# Mutations in a minibinder against a Flavobacterium SMI1/KNR4 family protein

The target was an SMI1/KNR4 family protein from Flavobacterium, possibly a single domain of it.

Target sequence: MKLEYLKNLENIYTSNKRISKIGVSEIDISVLEEKLNLSFPKAYKEFLFIAGNRDGILGDWNRRFDNLEGIQEEAEESFNNVGLGLRNFFAFAEYGGDQFLFFFLNEGDNPPVYAYDEMKIHKDEYGNPSYYKKTKPSFTDFIEKHIDEQISK

Starting binder sequence: MRPSYEEIKKLARQIRALWRELFIRRHGSNDPEAIAAYVKRRKEAMAGFSYDELVRLYERLRRALSR

In silico complex, binder last:
């Protein structure tokens, strides 16, 4: 796979041998896309290819490739239960069954990342309650933040 | 057979949905901040519940809402 968005992620494993990774094949990624009837953004496919089974940078989030269908189902149920009418999203990480990281499938190949929290209601820019917020303006920025946090430990 | 951690999380999510519905019905309010605070306190109260305890809680809540 040709890397366009996550070249730095691949480089950190070369420079930091103590951080392990396990990637996912392009075929397995395509099988999941077909099963979910969706197309992943290119930046996220790069992440899966490099480190989709183990990344060493995202801490305690549930995000393993073999869990992704379940995570998406949990997010769909949770969002529906709080009355969110969100469409065209994919939840790629989950914590505790009530927090999710996701992106929208119609925001390009390097989409913003959003954080959902069922129990910590945020205020949007107009002061209205919101179950989710944009946490990073792109998937690359999200990954870079976690690289920086992991390296500075 | 012991339930998986994923099955426990799913049941807990279902219980939180029932608590949300119960709050709305009893208080006549759909205020997200009030609901979130209520559900958070209830989640904290069931910390450490076994799967069987969660199933019994689920069934009790279902009956309360069917009234």
């Amino acid at each position: 796979m040709k890397l366009e968005y996550l070249k730095n992620l691949e480089n950190i494993y070369t420079s930091n041998k103590r951080i392990s990774k396990i990637g996912v094949s392009e075929i397995d990624i395509s099988v999941l896309e077909e099963k979910l009837n969706l197309s992943f953004p290119k930046a996220y496919k790069e992440f899966l290819f490099i480190a989709g089974n183990r990344d060493g940078i995202l801490g305690d989030w549930n995000r393993r490739f073999d869990n992704l269908e379940g995570i998406q189902e949990e997010a769909e149920e949770s969002f529906n239960n709080v009355g969110l009418g969100l469409r065209n999203f994919f939840a790629f990480a989950e914590y505790g069954g009530d927090q999710f990281l996701f992106f929208f499938l119609n925001e390009g190949d390097n989409p913003p990342v959003y954080a959902y929290d069922e129990m910590k209601i945020h205020k949007d820019e107009y002061g209205n309650p919101s179950y989710y917020k944009k946490t990073k303006p792109s998937f690359t920025d999200f990954i870079e933040k976690h690289i920086d946090e992991q390296i500075s430990k | 057979m012991r339930p998986s951690y994923e099955e426990i999380k799913k049941l807990a999510r279902q219980i939180r949905a029932l608590w949300r519905e119960l709050f709305i019905r009893r208080h006549g309010s759909n205020d997200p901040e009030a609901i979130a605070a209520y559900v958070k306190r209830r989640k904290e109260a069931m910390a450490g519940f076994s799967y069987d305890e969660l199933v019994r809680l689920y069934e009790r809540l279902r009956r309360a809402l069917s009234r």

All structures and effects on binding described here were computed, not measured, and are at best plausible estimates.

Mutant 1. The binder with alanine in place of Lys10, glutamine in place of Arg13 and lysine in place of Ala36 was predicted to bind worse than the parent sequence, here the starting design. No reliable complex emerged. Arg13, on the binder's first helix, had formed salt bridges with the target's Glu74 and Glu77, which neutral glutamine cannot do. Ala36, on the second helix, had rested against the target's Met119 and Ile121, while Lys10 had no steady partner.

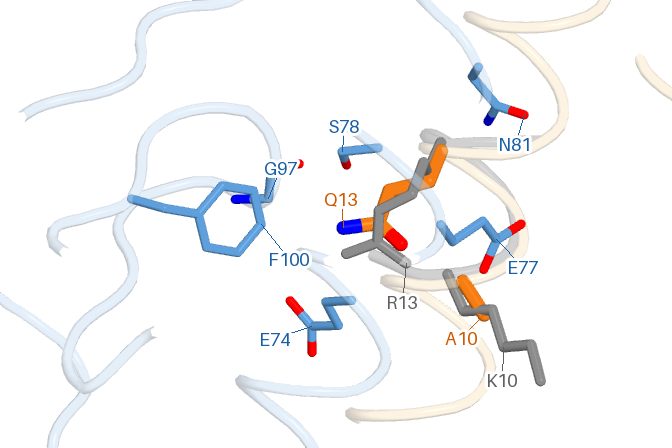
Glutamine at binder position 13 and alanine at 10, overlaid on the parent pose near target Glu74 and Glu77, with old side chains gray, new ones orange and target residues blue. These views use one predicted model apiece and draw its polar contacts as dashes; the text counts only contacts that most of the models share.

Mutant 2. Asparagine in place of Glu6, on the first helix, was computed to be strongly favorable. The glutamate had sat close to the target's Glu74, so removing its charge probably relieved a repulsion; asparagine only grazed that residue. Binder Lys10 gained a salt bridge to target Glu77, and Arg13 added backbone hydrogen bonds involving target Asn81 and Gly97, although Pro32 lost its packing on target Tyr131. This became the parent sequence.

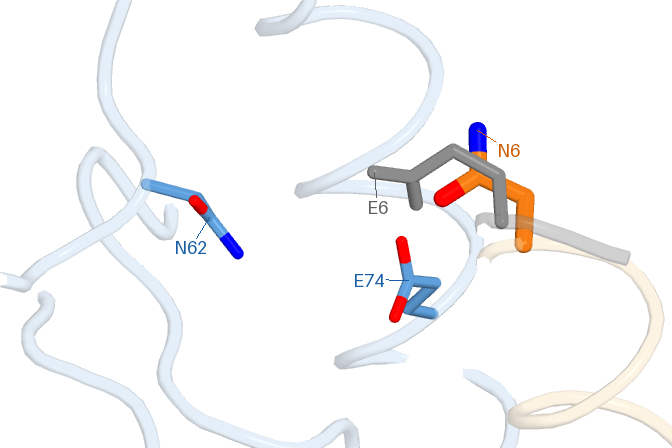
Asparagine at binder position 6, with target Asn62 and Glu74.

Mutant 3. Glycine in place of Tyr5, aspartate in place of Arg20 and tyrosine in place of Lys43 were together highly unfavorable in the calculation, leaving the binder's placement uncertain. Arg20 had hydrogen-bonded to the target's Tyr131 and Glu118 backbone, and Lys43 had paired with the target's Asp98. Losing two positive charges and adding a negative one plausibly suited this acidic surface poorly. Glycine may also have weakened the first helix.

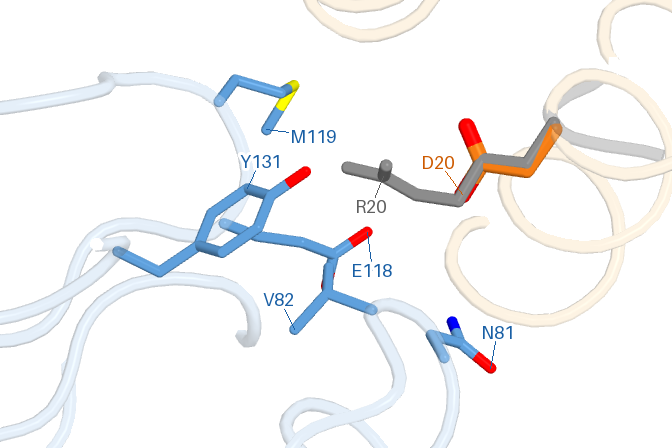
Aspartate at binder position 20, overlaid on the parent pose near target Glu118 and Tyr131.

Mutant 4. With glutamate in place of Arg13, glutamine in place of Arg20 and serine in place of Ala36, the binder was predicted to bind far worse and had no dependable pose. Glutamate at 13 would face the target's Glu74 and Glu77, turning attraction into repulsion. That was a likely cause, though the mutant also altered Arg20's hydrogen-bonding group and put a hydroxyl beside the target's nonpolar Met119 and Ile121.

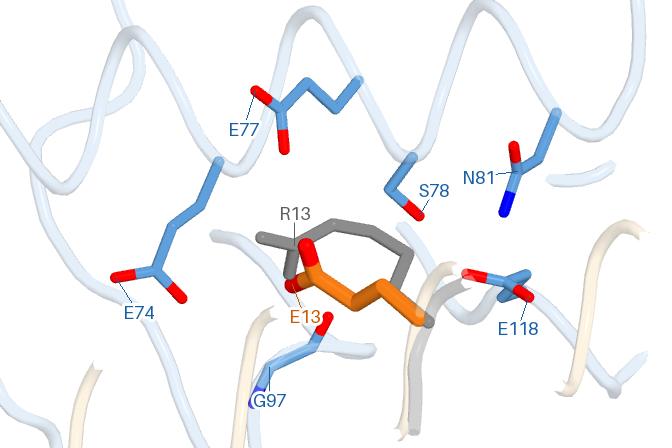
Glutamate at binder position 13, overlaid on the parent pose near target Glu74 and Glu77.

Mutant 5. Serine in place of Arg13, tyrosine in place of Glu33 and leucine in place of Lys43 made a combination computed to be very unfavorable. Its docking was unresolved. All three original residues had formed salt bridges: Arg13 with the target's Glu74 and Glu77, Glu33 with its Lys123, and Lys43 with its Asp98. None of the uncharged replacements could supply these.

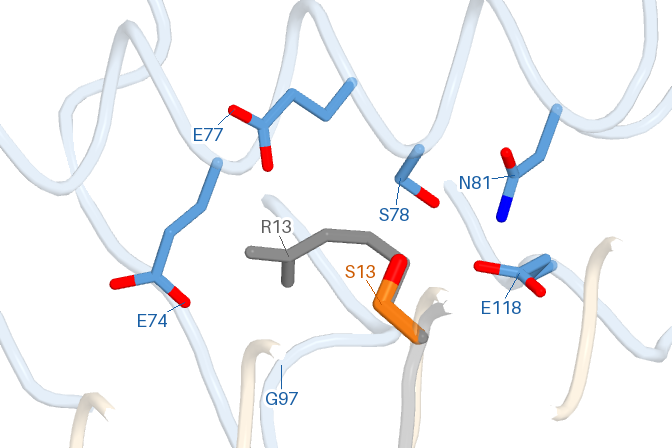
Serine at binder position 13, overlaid on the parent pose near target Glu74, Glu77 and Ser78.

Mutant 6. Methionine in place of Arg16 was enough for the binder to be predicted to bind much worse, without a credible pose. From the first helix, the arginine had bridged the target's Asp98 and Glu118, hydrogen-bonded to its Gly97 backbone and lain against its Met119. Methionine offers a long nonpolar chain but no guanidinium group, suggesting that the charge and hydrogen bonds mattered beyond the packing.

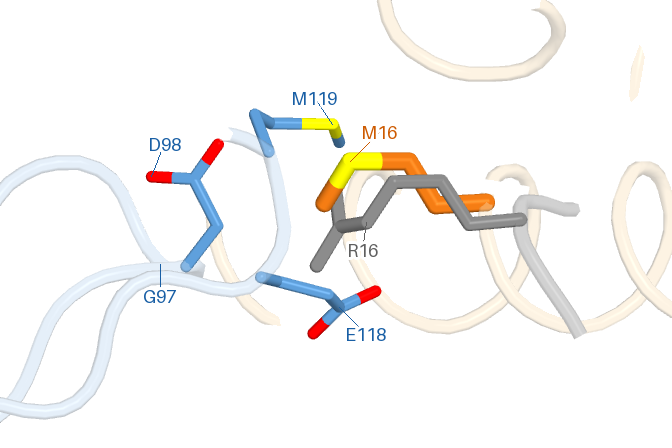
Methionine at binder position 16, with target Gly97, Asp98, Glu118 and Met119.

Mutant 7. Phenylalanine in place of Tyr5, isoleucine in place of Arg20 and leucine in place of Pro32 were computed to be strongly unfavorable as a set. The model found no convincing arrangement. Isoleucine could not reproduce Arg20's hydrogen bonds to the target's Glu118 and Tyr131. Tyr5 had only brushed target Gly96, and Pro32 had sat on target Ile121 and Pro129; the three effects could not be separated.

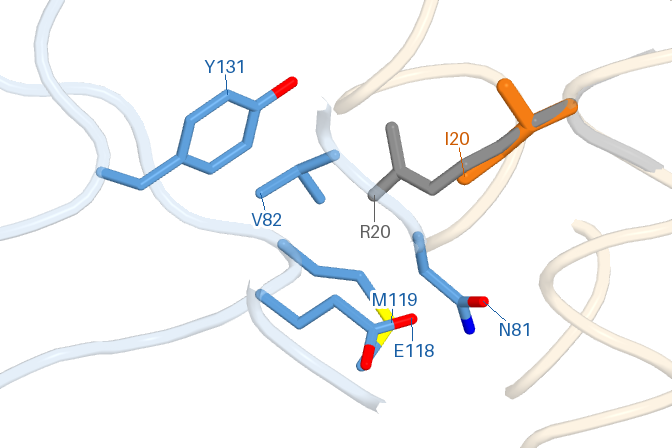
Isoleucine at binder position 20, overlaid on the parent pose near target Val82, Glu118 and Tyr131.

Mutant 8. The binder carrying threonine in place of Ala17, valine in place of Pro32 and tyrosine in place of Ala36 was predicted to bind far worse, with no trustworthy pose. A tyrosine ring may have been too large where alanine had fitted against the target's Met119 and Ile121. Threonine and valine, both branched near the backbone, are also mediocre helix formers.

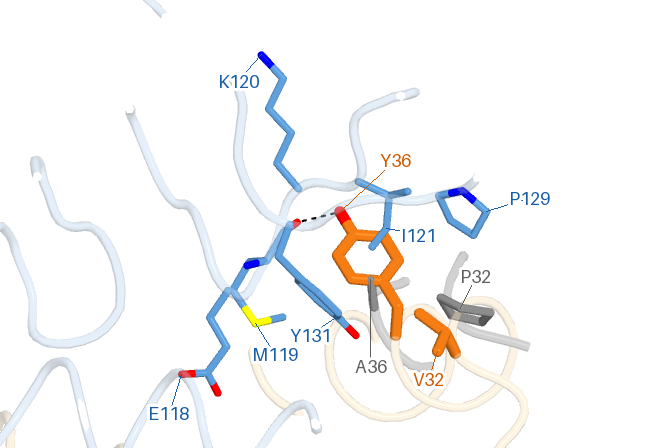
Tyrosine at binder position 36 and valine at 32, with target Met119, Ile121 and Pro129.

Mutant 9. Asparagine in place of Lys10, histidine in place of Arg13 and tryptophan in place of Ala36 had a large unfavorable computed effect. No binding mode was well defined. Lys10 and Arg13 had both paired with the target's Glu77, and their replacements were shorter and largely neutral. Tryptophan may additionally have crowded the target's Met119 and Ile121.

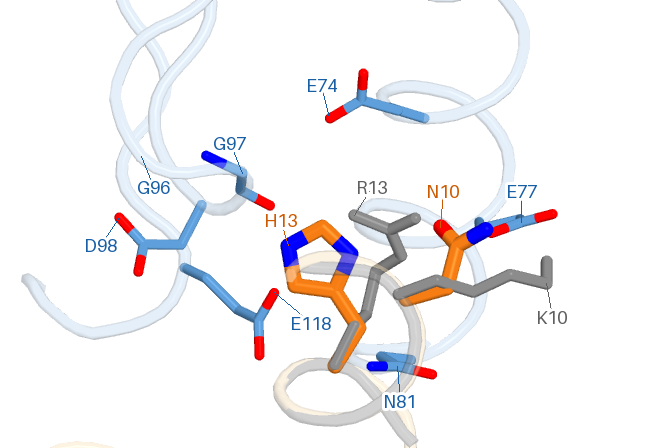
Histidine at binder position 13 and asparagine at 10, overlaid on the parent pose near target Glu74 and Glu77.

Mutant 10. Valine in place of Tyr5, the sole mutation, left the binder predicted to bind much worse and its position in doubt. The tyrosine had made only glancing contact with the target's Gly96, so the contacts did not explain the size of the loss. A role in the binder's own fold was possible.

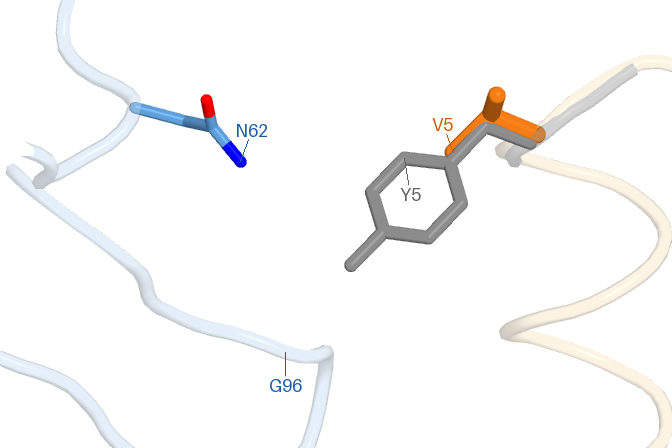
Valine at binder position 5, overlaid on the parent pose near target Asn62 and Gly96.

Mutant 11. Arginine in place of Lys9, lysine in place of Arg13 and methionine in place of Ala17 were computed to be strongly unfavorable, although a pose was retained. Positions 9 and 13 kept their salt bridges to the target's Glu94 and Glu77, respectively, but both lost its Glu74. Methionine packed on target Asn81, while binder Lys10 and Arg16 each lost a salt bridge. Preserving charge was apparently not enough, and side-chain geometry may have mattered too.

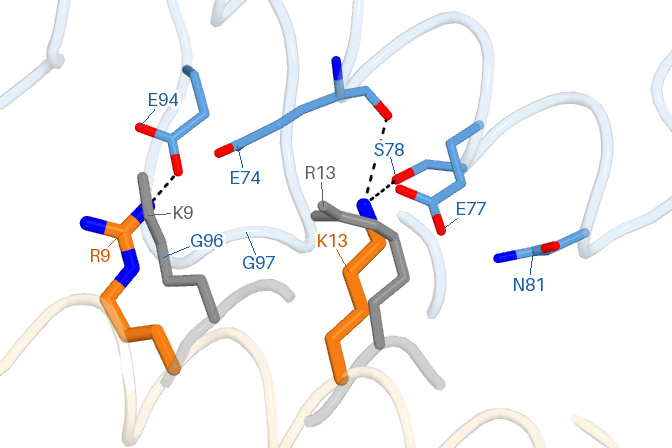
Lysine at binder position 13 and arginine at 9, with target Glu74, Glu77 and Glu94.

Mutant 12. With arginine in place of Lys10, glutamate in place of Arg26 and leucine in place of Val39, predicted binding was about unchanged. Leucine packed on the target's Met119 as valine had, and position 26 had no steady partner either way. The salt bridges from position 10 to target Glu77 and from Arg13 to target Glu74 disappeared, so neither seemed indispensable. The parent sequence was kept.

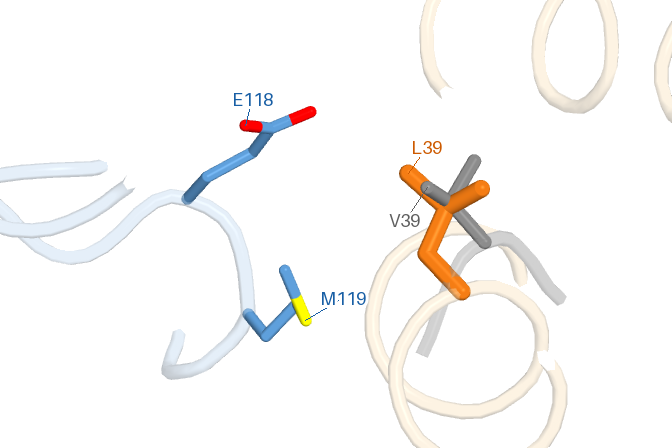
Leucine at binder position 39, with target Glu118 and Met119.

Mutant 13. Glutamate in place of Pro32, on the second helix, was computed to be highly unfavorable and gave no reliable complex. Proline had lain against the target's Ile121 and Pro129. A carboxylate there would probably lose water contacts without finding a compensating partner.

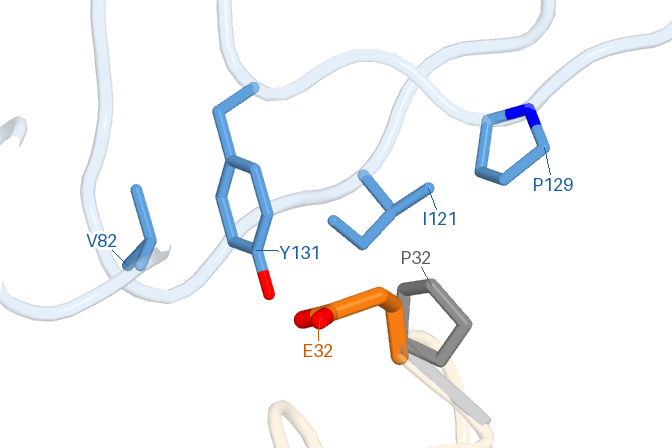
Glutamate at binder position 32, overlaid on the parent pose near target Ile121, Pro129 and Tyr131.

Mutant 14. The binder with asparagine in place of Ala17, leucine in place of Pro32 and lysine in place of Arg42 was predicted to bind better. Asparagine packed on the target's Asn81, which alanine had scarcely reached. Leucine kept the contacts with target Ile121 and Pro129 and extended them to Ser130 and Tyr131; position 42 had no steady contact. The added packing may have outweighed the loss of Arg13's backbone hydrogen bonds and Arg16's bridge to target Asp98. No single mutation could be credited, and the same leucine had not rescued mutant 7. All three were carried into the new parent sequence.

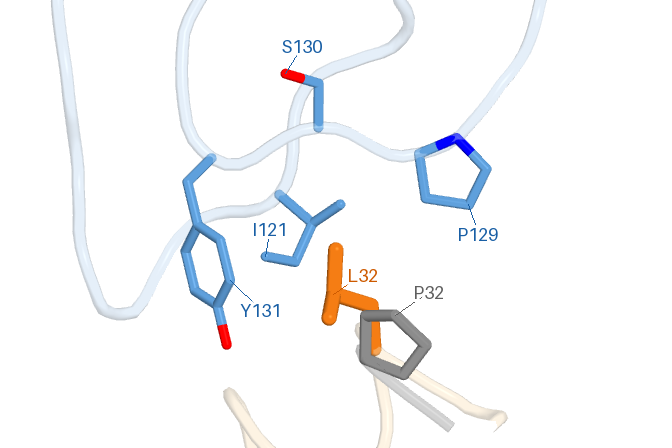
Leucine at binder position 32, with target Ile121, Pro129, Ser130 and Tyr131.

Mutant 15. Glutamine in place of Ala36 was computed to be unfavorable. It still packed on the target's Met119 and Ile121 and added a hydrogen bond to the Met119 backbone. However, binder Arg20, Leu32 and Val39 lost packing on target Glu118, Ser130 and Met119, respectively. The longer side chain may have shifted the binder, costing more than the new bond returned.

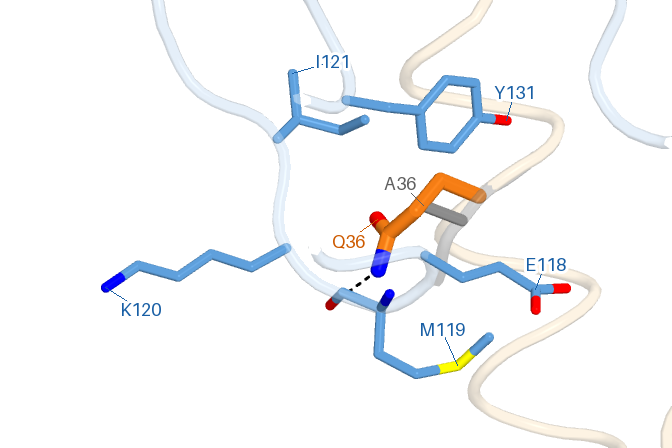
Glutamine at binder position 36, with target Met119 and Ile121.

Mutant 16. Lysine in place of Arg41, tyrosine in place of Phe49 and glutamine in place of Arg67 were computed to be roughly neutral and were not retained. These positions, one on the second helix and two in loops, had no steady target contact before or after. Binder Leu32 lost its contact with target Ser130 at no evident cost.

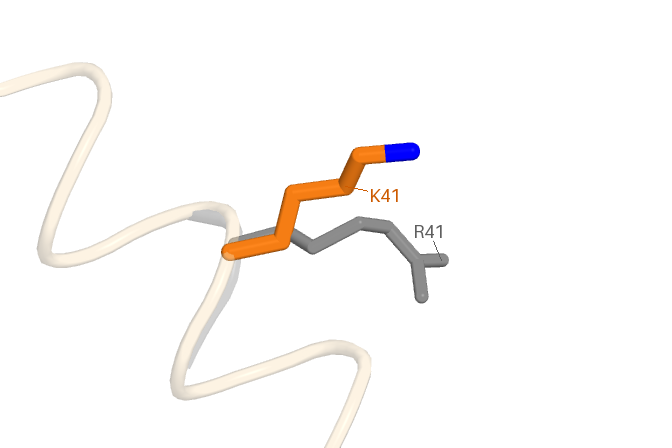
Lysine at binder position 41, with no target residue close enough to draw.

Mutant 17. Glutamate in place of Asn6, alanine in place of Asn17 and proline in place of Leu32 gave a binder predicted to bind far worse, with no settled pose. This restored the starting sequence except for Lys42. Renewed repulsion from the target's Glu74, with less packing on its Asn81 and Tyr131, was a plausible explanation.

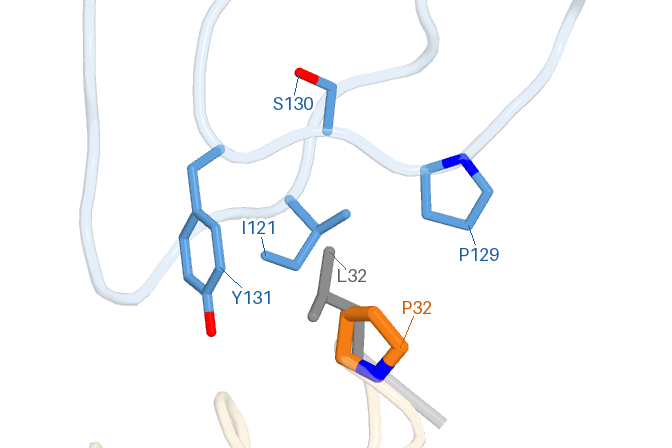
Proline at binder position 32, overlaid on the parent pose near target Ile121, Pro129, Ser130 and Tyr131.

Mutant 18. Tyrosine in place of Asn6 made little difference to predicted binding, and the parent sequence stood. Tyrosine lightly touched the target's Asn62, Asn67 and Glu74, where asparagine had grazed only Glu74. That such different neutral residues fared alike suggested that mutant 2 had gained mainly by shedding a negative charge.

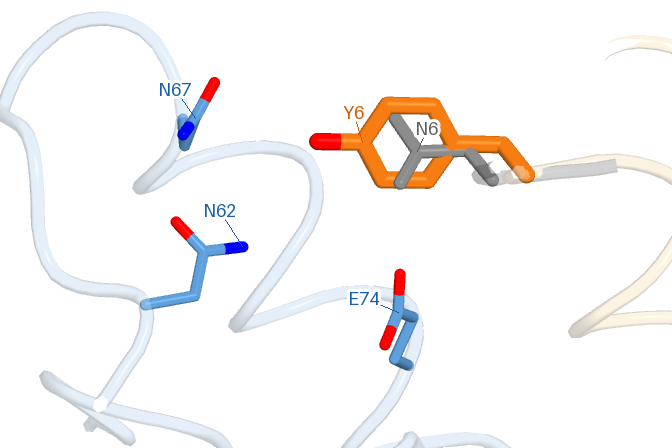
Tyrosine at binder position 6, with target Asn62, Asn67 and Glu74.

The best design overall was mutant 14, carrying Asn6, Asn17, Leu32 and Lys42. It was predicted to bind far better than the starting design, with a confidently modelled interface.

Final binder sequence: MRPSYNEIKKLARQIRNLWRELFIRRHGSNDLEAIAAYVKRKKEAMAGFSYDELVRLYERLRRALSR

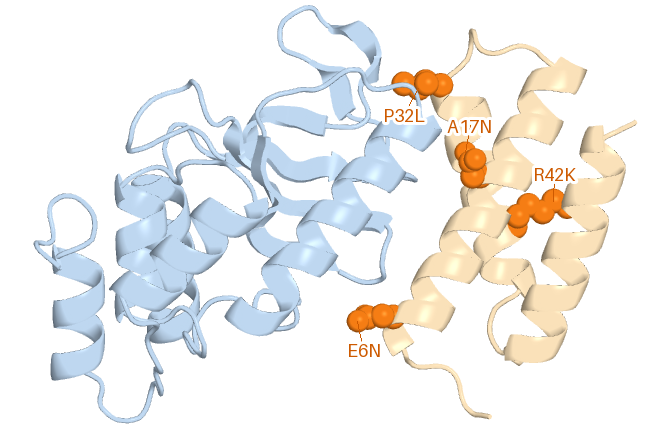
The final complex, with the target pale blue, the binder pale orange and side chains that differ from the start as orange spheres.

The predictions favored a binder that met the target's acidic residues with positive side chains. Binder Lys9, Lys10 and Arg13 served the target's Glu74, Glu77 and Glu94, Arg16 and Arg20 served its Glu118, and Lys43 served its Asp98. Of these, only Arg16 was tested alone, but every mutant that replaced Arg13 or Arg20 was also predicted to bind worse. Position 6 was best left neutral, and asparagine at 17 fitted against the target's Asn81.

On the second helix, the predictions favored close packing on the target's Met119, Ile121 and the stretch from Pro129 to Tyr131: leucine at 32, a small alanine at 36, and valine or leucine at 39, with Glu33 and Lys40 alongside. They argued against glutamate at 6 or 32, larger residues at 36, loss of the charge at 16, and replacing Tyr5 with valine, however slight that tyrosine's contact appeared.